Target, a winged helix DNA-binding protein from Cytophagales: MITDKETELRGKISERMGKLSIFTINHVGHLMGKKANRELIRSGFKLQIEQLPILFTVYFSGTDLPSQQEIANLIQKDKSGIQRSIRTLERDGYLRIVADEIDRRKNLIQLTPAGKMVVEKIIEEAEKIDKQVTDQLSAEELHTFMTTLRKISSLLGE

Starting antibody Fv (each chain numbered sequentially, with heavy residues marked H:, light residues L: and target residues unprefixed): VH: EVQLVESGAEVKKPGSSVKVSCKASGYIFRFFDIHWVRQAPGQGLEWMGGIVIRYDLAYYAQKFQGRVTITADESTSTAYMELSSLRSEDTAVYYCARFPIKIFINMGVWGQGTTVTVSS VL: QSALTQPASVSGSLGQSVTISCTGTSSDVVELDLVSWYQQHPGKAPNLMIYENKRASGVSNRFSGSKSGNTASLTISGLQAEDEADYYCSSEAEPLQYVFGGGTKLTVL

Modelled complex:
């Protein structure tokens, strides 16, 4: 049971946290994650949201396919965890491992049509939300928004 | 393969304008900025500006503000840079490029360069 | 004047190592961000070698990058004749504002 004093304290903490720009950014990120997860469930994909970064990395690489090592380095997760996730995604039909034509010791990661479809559906939802927001902004406002986000990113050391 | 292919060399008179094109292929054009960098003969690389393709939001080096216009056409995956009021010191090779960003692999693609010569 | 300072030239013998520095010149820059290193041979477009401290795809492990505060470094070990080129650093000095260093001519003796 939460007492009236505990409820009031939680309300004050939530209000202060809601005014901090960093928590507003985190809240937006959480909302986007919920929308992505809802689309996975609605579409019936056998995929956990934690596996999406691998698929996105491959998708945004275009025709210059990344290696398994390059994906592991970029995502900065333990090597064996990334290897297991790639094998699971291949087993489940979302990606395939192909040999590099030039260096046969180098295994490249390619999305299957199903993997591409999953990523594209989630991106479509993200772009729809992005458009709704950016349609409300002037060019000057959008420039300020982008420069502010880059400044925050730089200050955080990422 | 990921490529940027630029338009051909141009010879221009002082006071005129030049518009260089940059056609992208092998990746999703709207998600990556295109930058323009020039190099005068015997000189270093000079950043001119870039564009956030999806937002049609161009941004420029202060030196070129007012003389350069950067645009893009998503339907043809082509970016453009137009430099006006040309002077002889604008003689350079003009490159388009996709710069690397922290969260993506296999970045740093450059066009082959477009030679622009400004002479009387 | 460039906001990034590089030495105009460096030289080294075959098999040796060289280091090229890149230092921000503005005290208002908190730190160098999105540091990249490019190799340019005569008549060719620049080629990405290092992004932050990671090698671009296909780049030899003889090339390495590091950064400390307002200074970035490119180290080339085991110098080979084909390493003779111009090298440029770049950085996002301010949000949506990019700069290149003045370039360093590497001569392999």

All structures and binding outcomes here are computed predictions, not measurements.

## Trial 1

Problem: In which direction do H:K102H and H:F104N push predicted binding?

Solution: Sharply downward. In the starting design, H:Lys102 rests against the target's Glu158 and H:Phe104 against Phe60. The variant cannot be placed reliably, so its contacts are unknown. Trading an aromatic ring for a small polar amide may cost hydrophobic contact, but either mutation could be responsible. The starting design remains the incumbent.

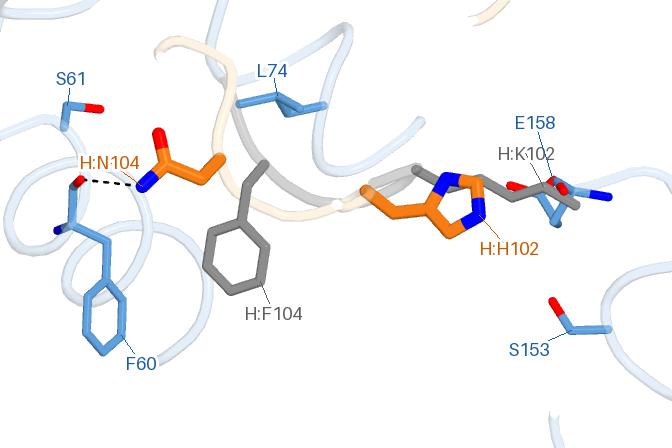
H:K102H and H:F104N near Phe60 and Glu158, with old side chains gray, new ones orange and target residues blue. These views use one predicted model apiece and draw its polar contacts as dashes; the description keeps to bonds found in a majority of the models.

## Trial 2

Problem: Would H:K102W with L:L96Y disrupt binding?

Solution: No, the pair enhances predicted binding. The binder shifts, and H:Trp102 lies against Arg150 and Ser153, whereas lysine met Glu158. L:Leu96 touched Thr147 and Arg150; the tyrosine instead contacts His143 and hydrogen-bonds to the Ala139 backbone. H:Phe104 also gains Phe56. The broad aromatic surfaces plausibly outweigh a lost salt bridge between H:Asp33 and Arg150. Both mutations are carried forward.

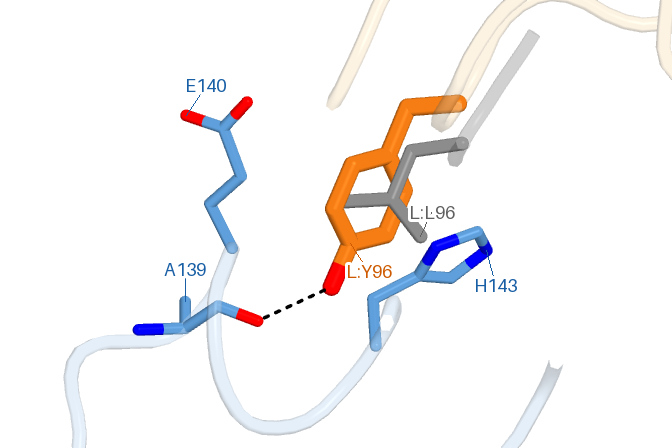
L:L96Y near Ala139, Glu140 and His143, with the old binder laid onto the new pose.

## Trial 3

Problem: What is the verdict on H:F31L and H:F32L?

Solution: Detrimental, by prediction. Both CDR-H1 phenylalanines contact Phe60, and H:Phe31 also reaches Ile123 and Glu127. H:Leu31 keeps only Ile123, while H:Leu32 has no stable partner. Nearby backbone hydrogen bonds to Thr63 disappear too. Leucine preserves hydrophobicity, so ring shape or reach may matter at one or both positions. The incumbent stays.

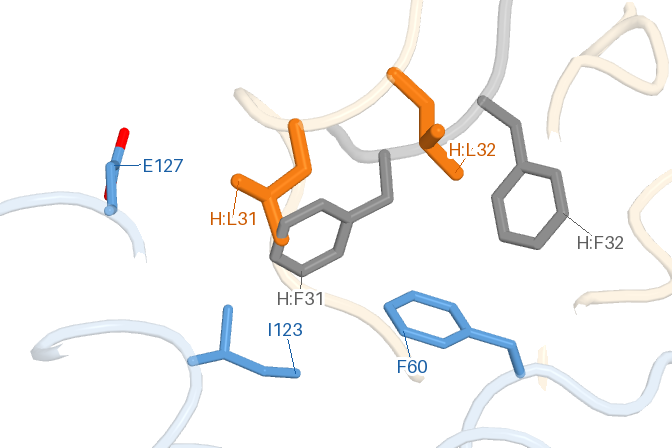
H:F31L and H:F32L beside Phe60, Ile123 and Glu127.

## Trial 4

Problem: Is binding preserved, improved or reduced following H:R54A and L:Y51N?

Solution: Predicted binding is greatly reduced. H:Arg54 only grazes Asp130, as the framework residue L:Tyr51 does Arg150, yet the variant has no dependable pose. Such faint contacts do not explain so large a loss. Neither mutation is kept.

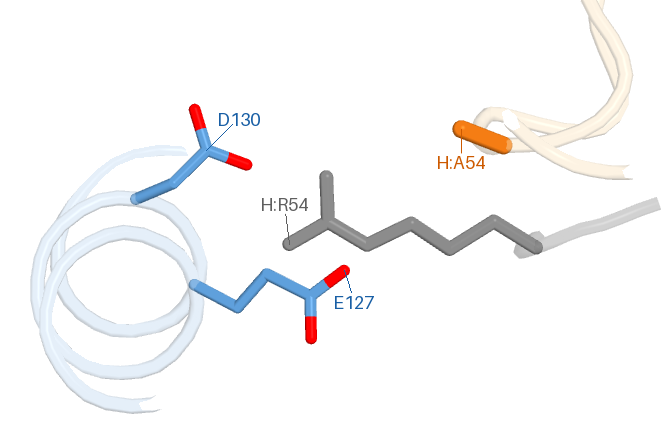
H:R54A near Glu127 and Asp130.

## Trial 5

Problem: Which way do H:R30Y and H:F104W move modelled binding?

Solution: Far downward. H:Tyr30 still touches Glu127 but cannot replace arginine's salt bridge. H:Trp104 finds no lasting contact where phenylalanine met Phe56 and Phe60. The binder shifts, shedding contacts with Thr63 and Asp64. Lost charge pairing, an oversized ring or both could account for this, and the incumbent stands.

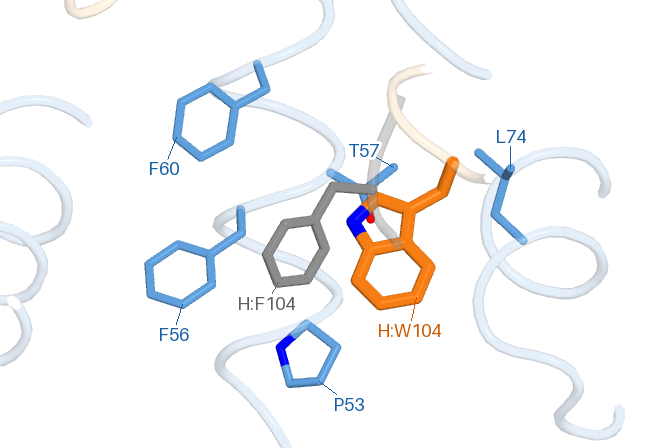
H:F104W near Phe56, Thr57 and Phe60.

## Trial 6

Problem: Would L:E52Y and L:P95T disrupt binding?

Solution: Yes, predicted binding is severely disrupted. L:Glu52 forms a salt bridge with Arg150, while L:Pro95 merely brushes His143. No trustworthy pose emerges for the variant. Removing the negative charge beside Arg150 is a plausible cause, although replacing proline could also loosen CDR-L3. Both mutations are dropped.

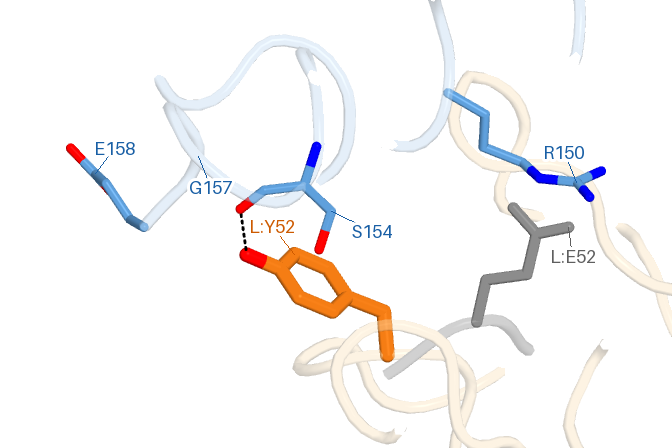
L:E52Y near Arg150 and Ser154.

## Trial 7

Problem: What is the verdict on H:F104S with L:N53P?

Solution: Detrimental to computed binding. H:Ser104 hydrogen-bonds to the Phe60 backbone in place of ring contacts with Phe56 and Phe60. L:Pro53 loses asparagine's hydrogen bond to Ser154. The pose changes, and H:Trp102 leaves Arg150 and Ser153. The new polar bond may be poor compensation for lost packing, though proline's share is unresolved. The incumbent remains.

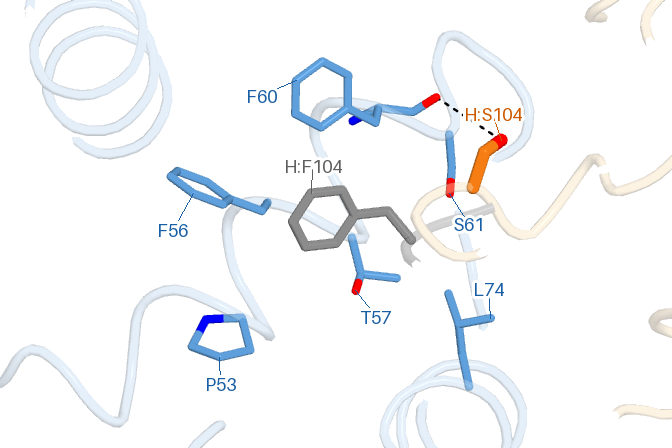
H:F104S near Phe56, Phe60 and Ser61.

## Trial 8

Problem: Do H:F104M and H:M107Y preserve, improve or reduce binding?

Solution: They reduce predicted binding steeply. These CDR-H3 mutations replace the ring lying against Phe56 and Phe60 and a methionine that skims Asp64. Flexible methionine might fit the aromatic patch poorly, or tyrosine might crowd the loop, but without a credible pose both ideas are conjecture. Neither is retained.

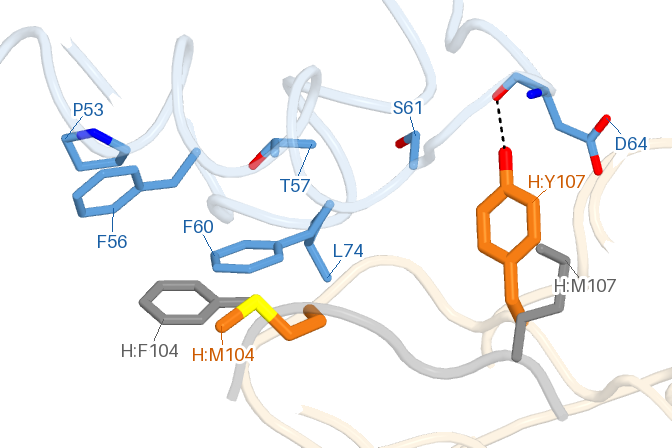
H:F104M and H:M107Y near Phe56, Phe60 and Asp64.

## Trial 9

Problem: In which direction do H:I101M and L:N53D push expected binding?

Solution: Downward. H:Ile101 contacts Phe60 and L:Asn53 hydrogen-bonds to Ser154; neither replacement engages the target steadily. The binder also shifts, separating H:Phe104 from Phe56 and breaking the salt bridge from L:Glu31 to Lys151. The cost may lie in this wider rearrangement more than in any single contact. The incumbent holds.

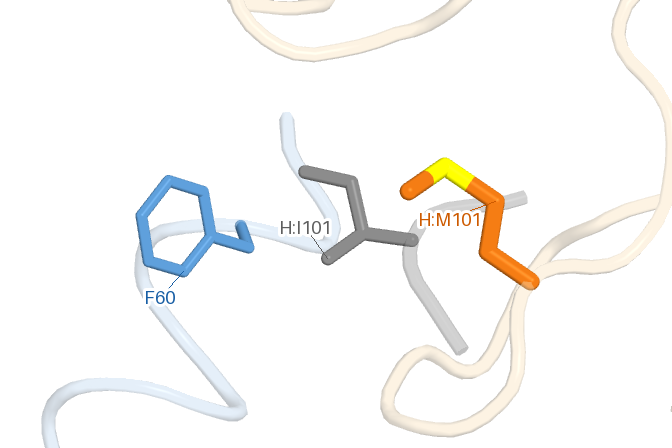
H:I101M beside Phe60.

## Trial 10

Problem: Would H:Y55R and H:M107R disrupt binding?

Solution: No, they strengthen modelled binding. Where methionine scarcely reached Asp64, H:Arg107 forms salt bridges with Asp64 and Glu70. H:Arg55 gives up tyrosine's packing against Leu142 and only brushes that residue and Thr134. Matching the acidic patch with a positive charge seems the likelier source of the gain, though it is not tested alone. Both mutations join the incumbent.

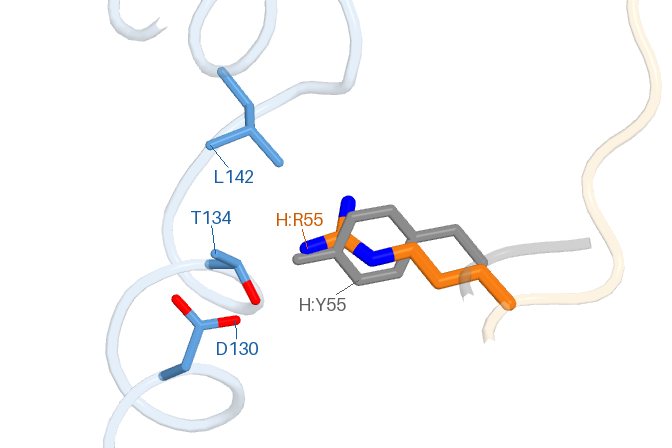
H:Y55R near Asp130, Thr134 and Leu142.

## Trial 11

Problem: What is the verdict on H:I101T and L:N53G?

Solution: Neutral, by prediction. H:Thr101 loses isoleucine's contact with Phe60, and L:Gly53 loses the hydrogen bond to Ser154. Meanwhile H:Ile105 trades Phe60 and Ser61 for Thr57, Pro66 and Glu70. The mutated positions lose the same contacts as in trial 9, which suggests that neither contact is essential. The incumbent is unchanged.

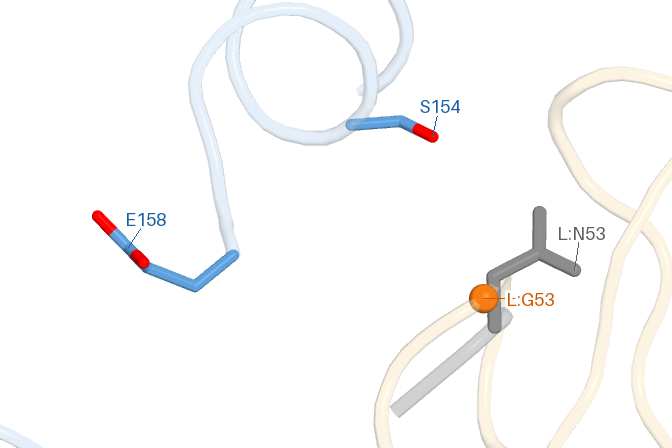
L:N53G near Ser154 and Glu158.

## Trial 12

Problem: Is binding preserved, improved or reduced after H:F32D and H:R54G?

Solution: Computed binding is heavily reduced. H:Phe32 lies against Phe60 and H:Arg54 lightly touches Asp130, but the variant has no reliable placement. Aspartate would be costly to bury beside a hydrophobic ring. This is also another large loss involving H:Arg54, which may matter more than its contacts suggest. Both mutations are discarded.

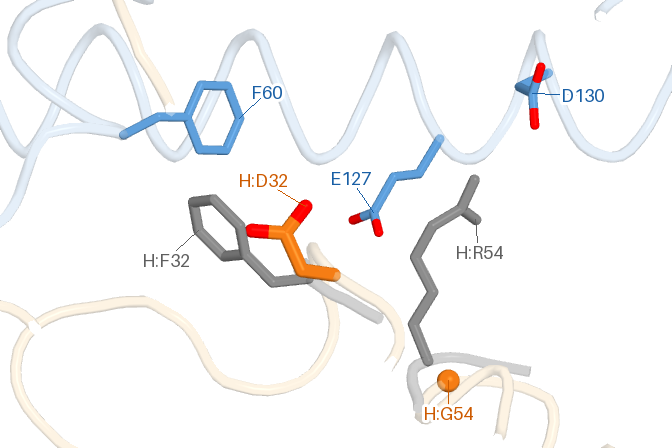
H:R54G and H:F32D near Phe60, Glu127 and Asp130, with the variant laid onto the earlier design's pose.

## Trial 13

Problem: Where do H:F104L and L:E52D push predicted binding?

Solution: Nowhere; it stays about level. H:Leu104 retains Phe60 but not Phe56. L:Asp52 keeps the salt bridge to Arg150 while losing a backbone hydrogen bond to Ser154, and L:Asp33 now pairs with Arg150 too. A branched hydrophobe and a shorter acid apparently preserve the chemistry that matters. With no clear gain, the incumbent stays.

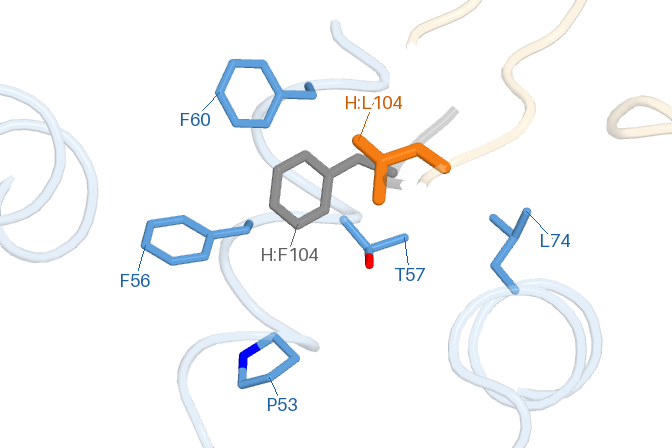
H:F104L near Phe56, Thr57 and Phe60.

## Trial 14

Problem: Would H:F31L with H:R107Q disrupt binding?

Solution: Yes, predicted binding drops sharply. H:Leu31 still contacts Phe60, Ile123 and Glu127, but neutral H:Gln107 loses the salt bridges to Asp64 and Glu70. The pose shifts, and H:Gly26 loses its hydrogen bonds to Thr63. The missing charge is a natural suspect, although H:F31L also features in the decline in trial 3. Neither mutation is kept.

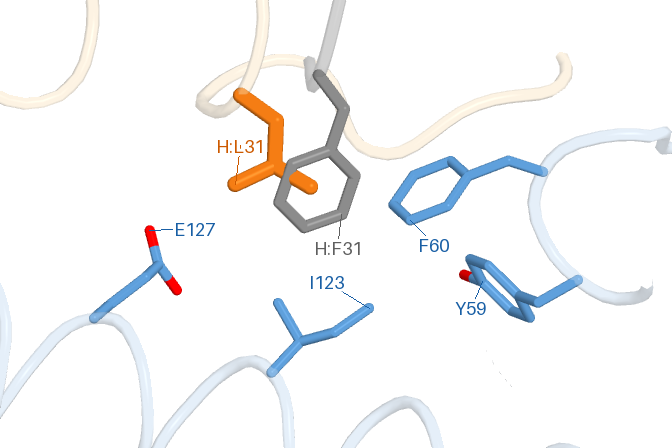
H:F31L near Phe60, Ile123 and Glu127.

## Trial 15

Problem: What is the verdict on H:I28A and L:E92Q?

Solution: Beneficial to modelled binding. H:Ala28 keeps isoleucine's contact with Tyr59 using less bulk. L:Glu92 had a hydrogen bond to His143 and a salt bridge to Arg150; glutamine, both a donor and an acceptor, hydrogen-bonds to Thr147 and Arg150 instead. Elsewhere, H:Phe104 gains Thr57 and L:Pro95 gains Glu140. The contacts do not reveal which mutation helps, and both are carried forward.

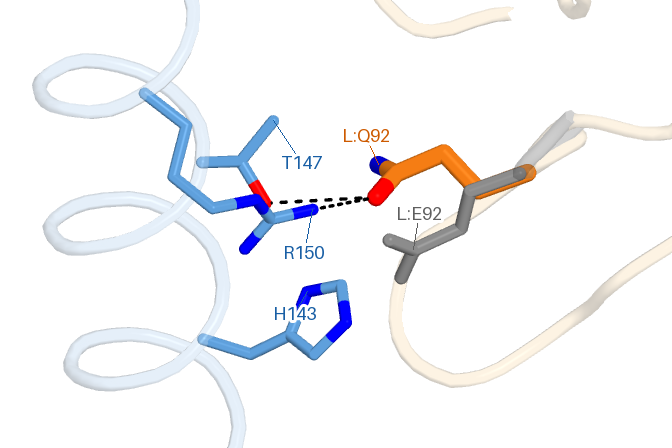
L:E92Q near His143, Thr147 and Arg150.

## Trial 16

Problem: Is binding preserved, improved or reduced following L:Q92E and L:Y96F?

Solution: Predicted binding is preserved. L:Glu92 regains its bonds to His143 and Arg150 in place of glutamine's. L:Phe96 still lies against Ala139 and His143 but loses the hydrogen bonds to them. Unless the two effects cancel, the ring matters more than its hydroxyl, and either glutamate or glutamine serves at L:92. The incumbent is retained.

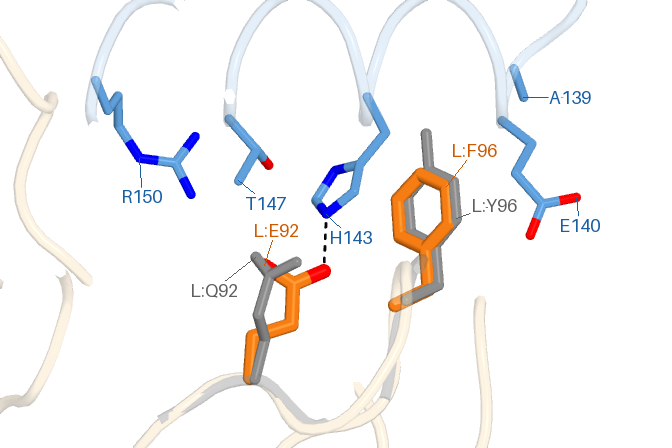
L:Y96F and L:Q92E near Ala139, His143, Thr147 and Arg150.

## What the predictions favor

The best design comes from trial 15 and is predicted to bind far better than the start. It carries H:I28A, H:Y55R, H:K102W, H:M107R, L:E92Q and L:L96Y.

Its sequence: VH: EVQLVESGAEVKKPGSSVKVSCKASGYAFRFFDIHWVRQAPGQGLEWMGGIVIRRDLAYYAQKFQGRVTITADESTSTAYMELSSLRSEDTAVYYCARFPIWIFINRGVWGQGTTVTVSS VL: QSALTQPASVSGSLGQSVTISCTGTSSDVVELDLVSWYQQHPGKAPNLMIYENKRASGVSNRFSGSKSGNTASLTISGLQAEDEADYYCSSQAEPYQYVFGGGTKLTVL

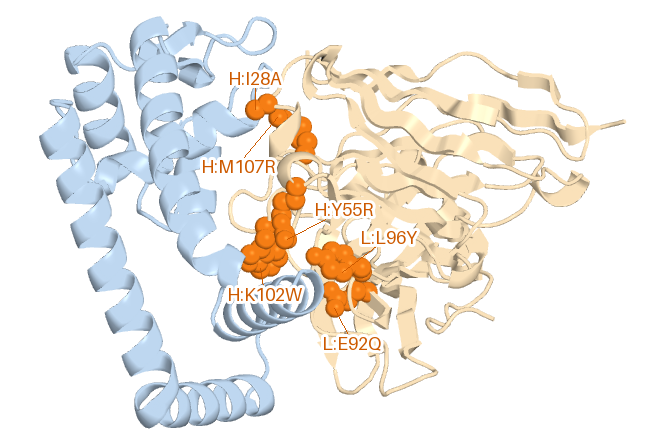
The final complex, with the target pale blue, the binder pale orange and side chains that differ from the start as orange spheres.

Because the mutations come in pairs, preferences at single positions are inferences. The predictions favor hydrophobic cover for the target's Phe60 and its neighbors, supplied by H:Phe31, H:Phe32 and H:Phe104. Leucine is tolerated at H:104, whereas variants carrying asparagine, serine, methionine or tryptophan there all fare worse.

Along the target's helical stretch from Ala139 to Ser153, they favor aromatic rings at H:102 and L:96, an acid at L:52 facing Arg150, and glutamine or glutamate at L:92. Positive charge appears to suit H:30, opposite Glu127, and H:107, near Asp64 and Glu70, although the H:Arg107 salt bridges are not among the final model's steady contacts. Smaller side chains are accepted at H:28, H:101 and L:53.

The predictions argue against removing the CDR-H1 phenylalanines, neutralizing H:Arg30, H:Arg107 or L:Glu52, and disturbing the heavy chain's backbone bonds to Thr63. They also counsel caution in trimming H:Arg54, however slight its contact with the target looks.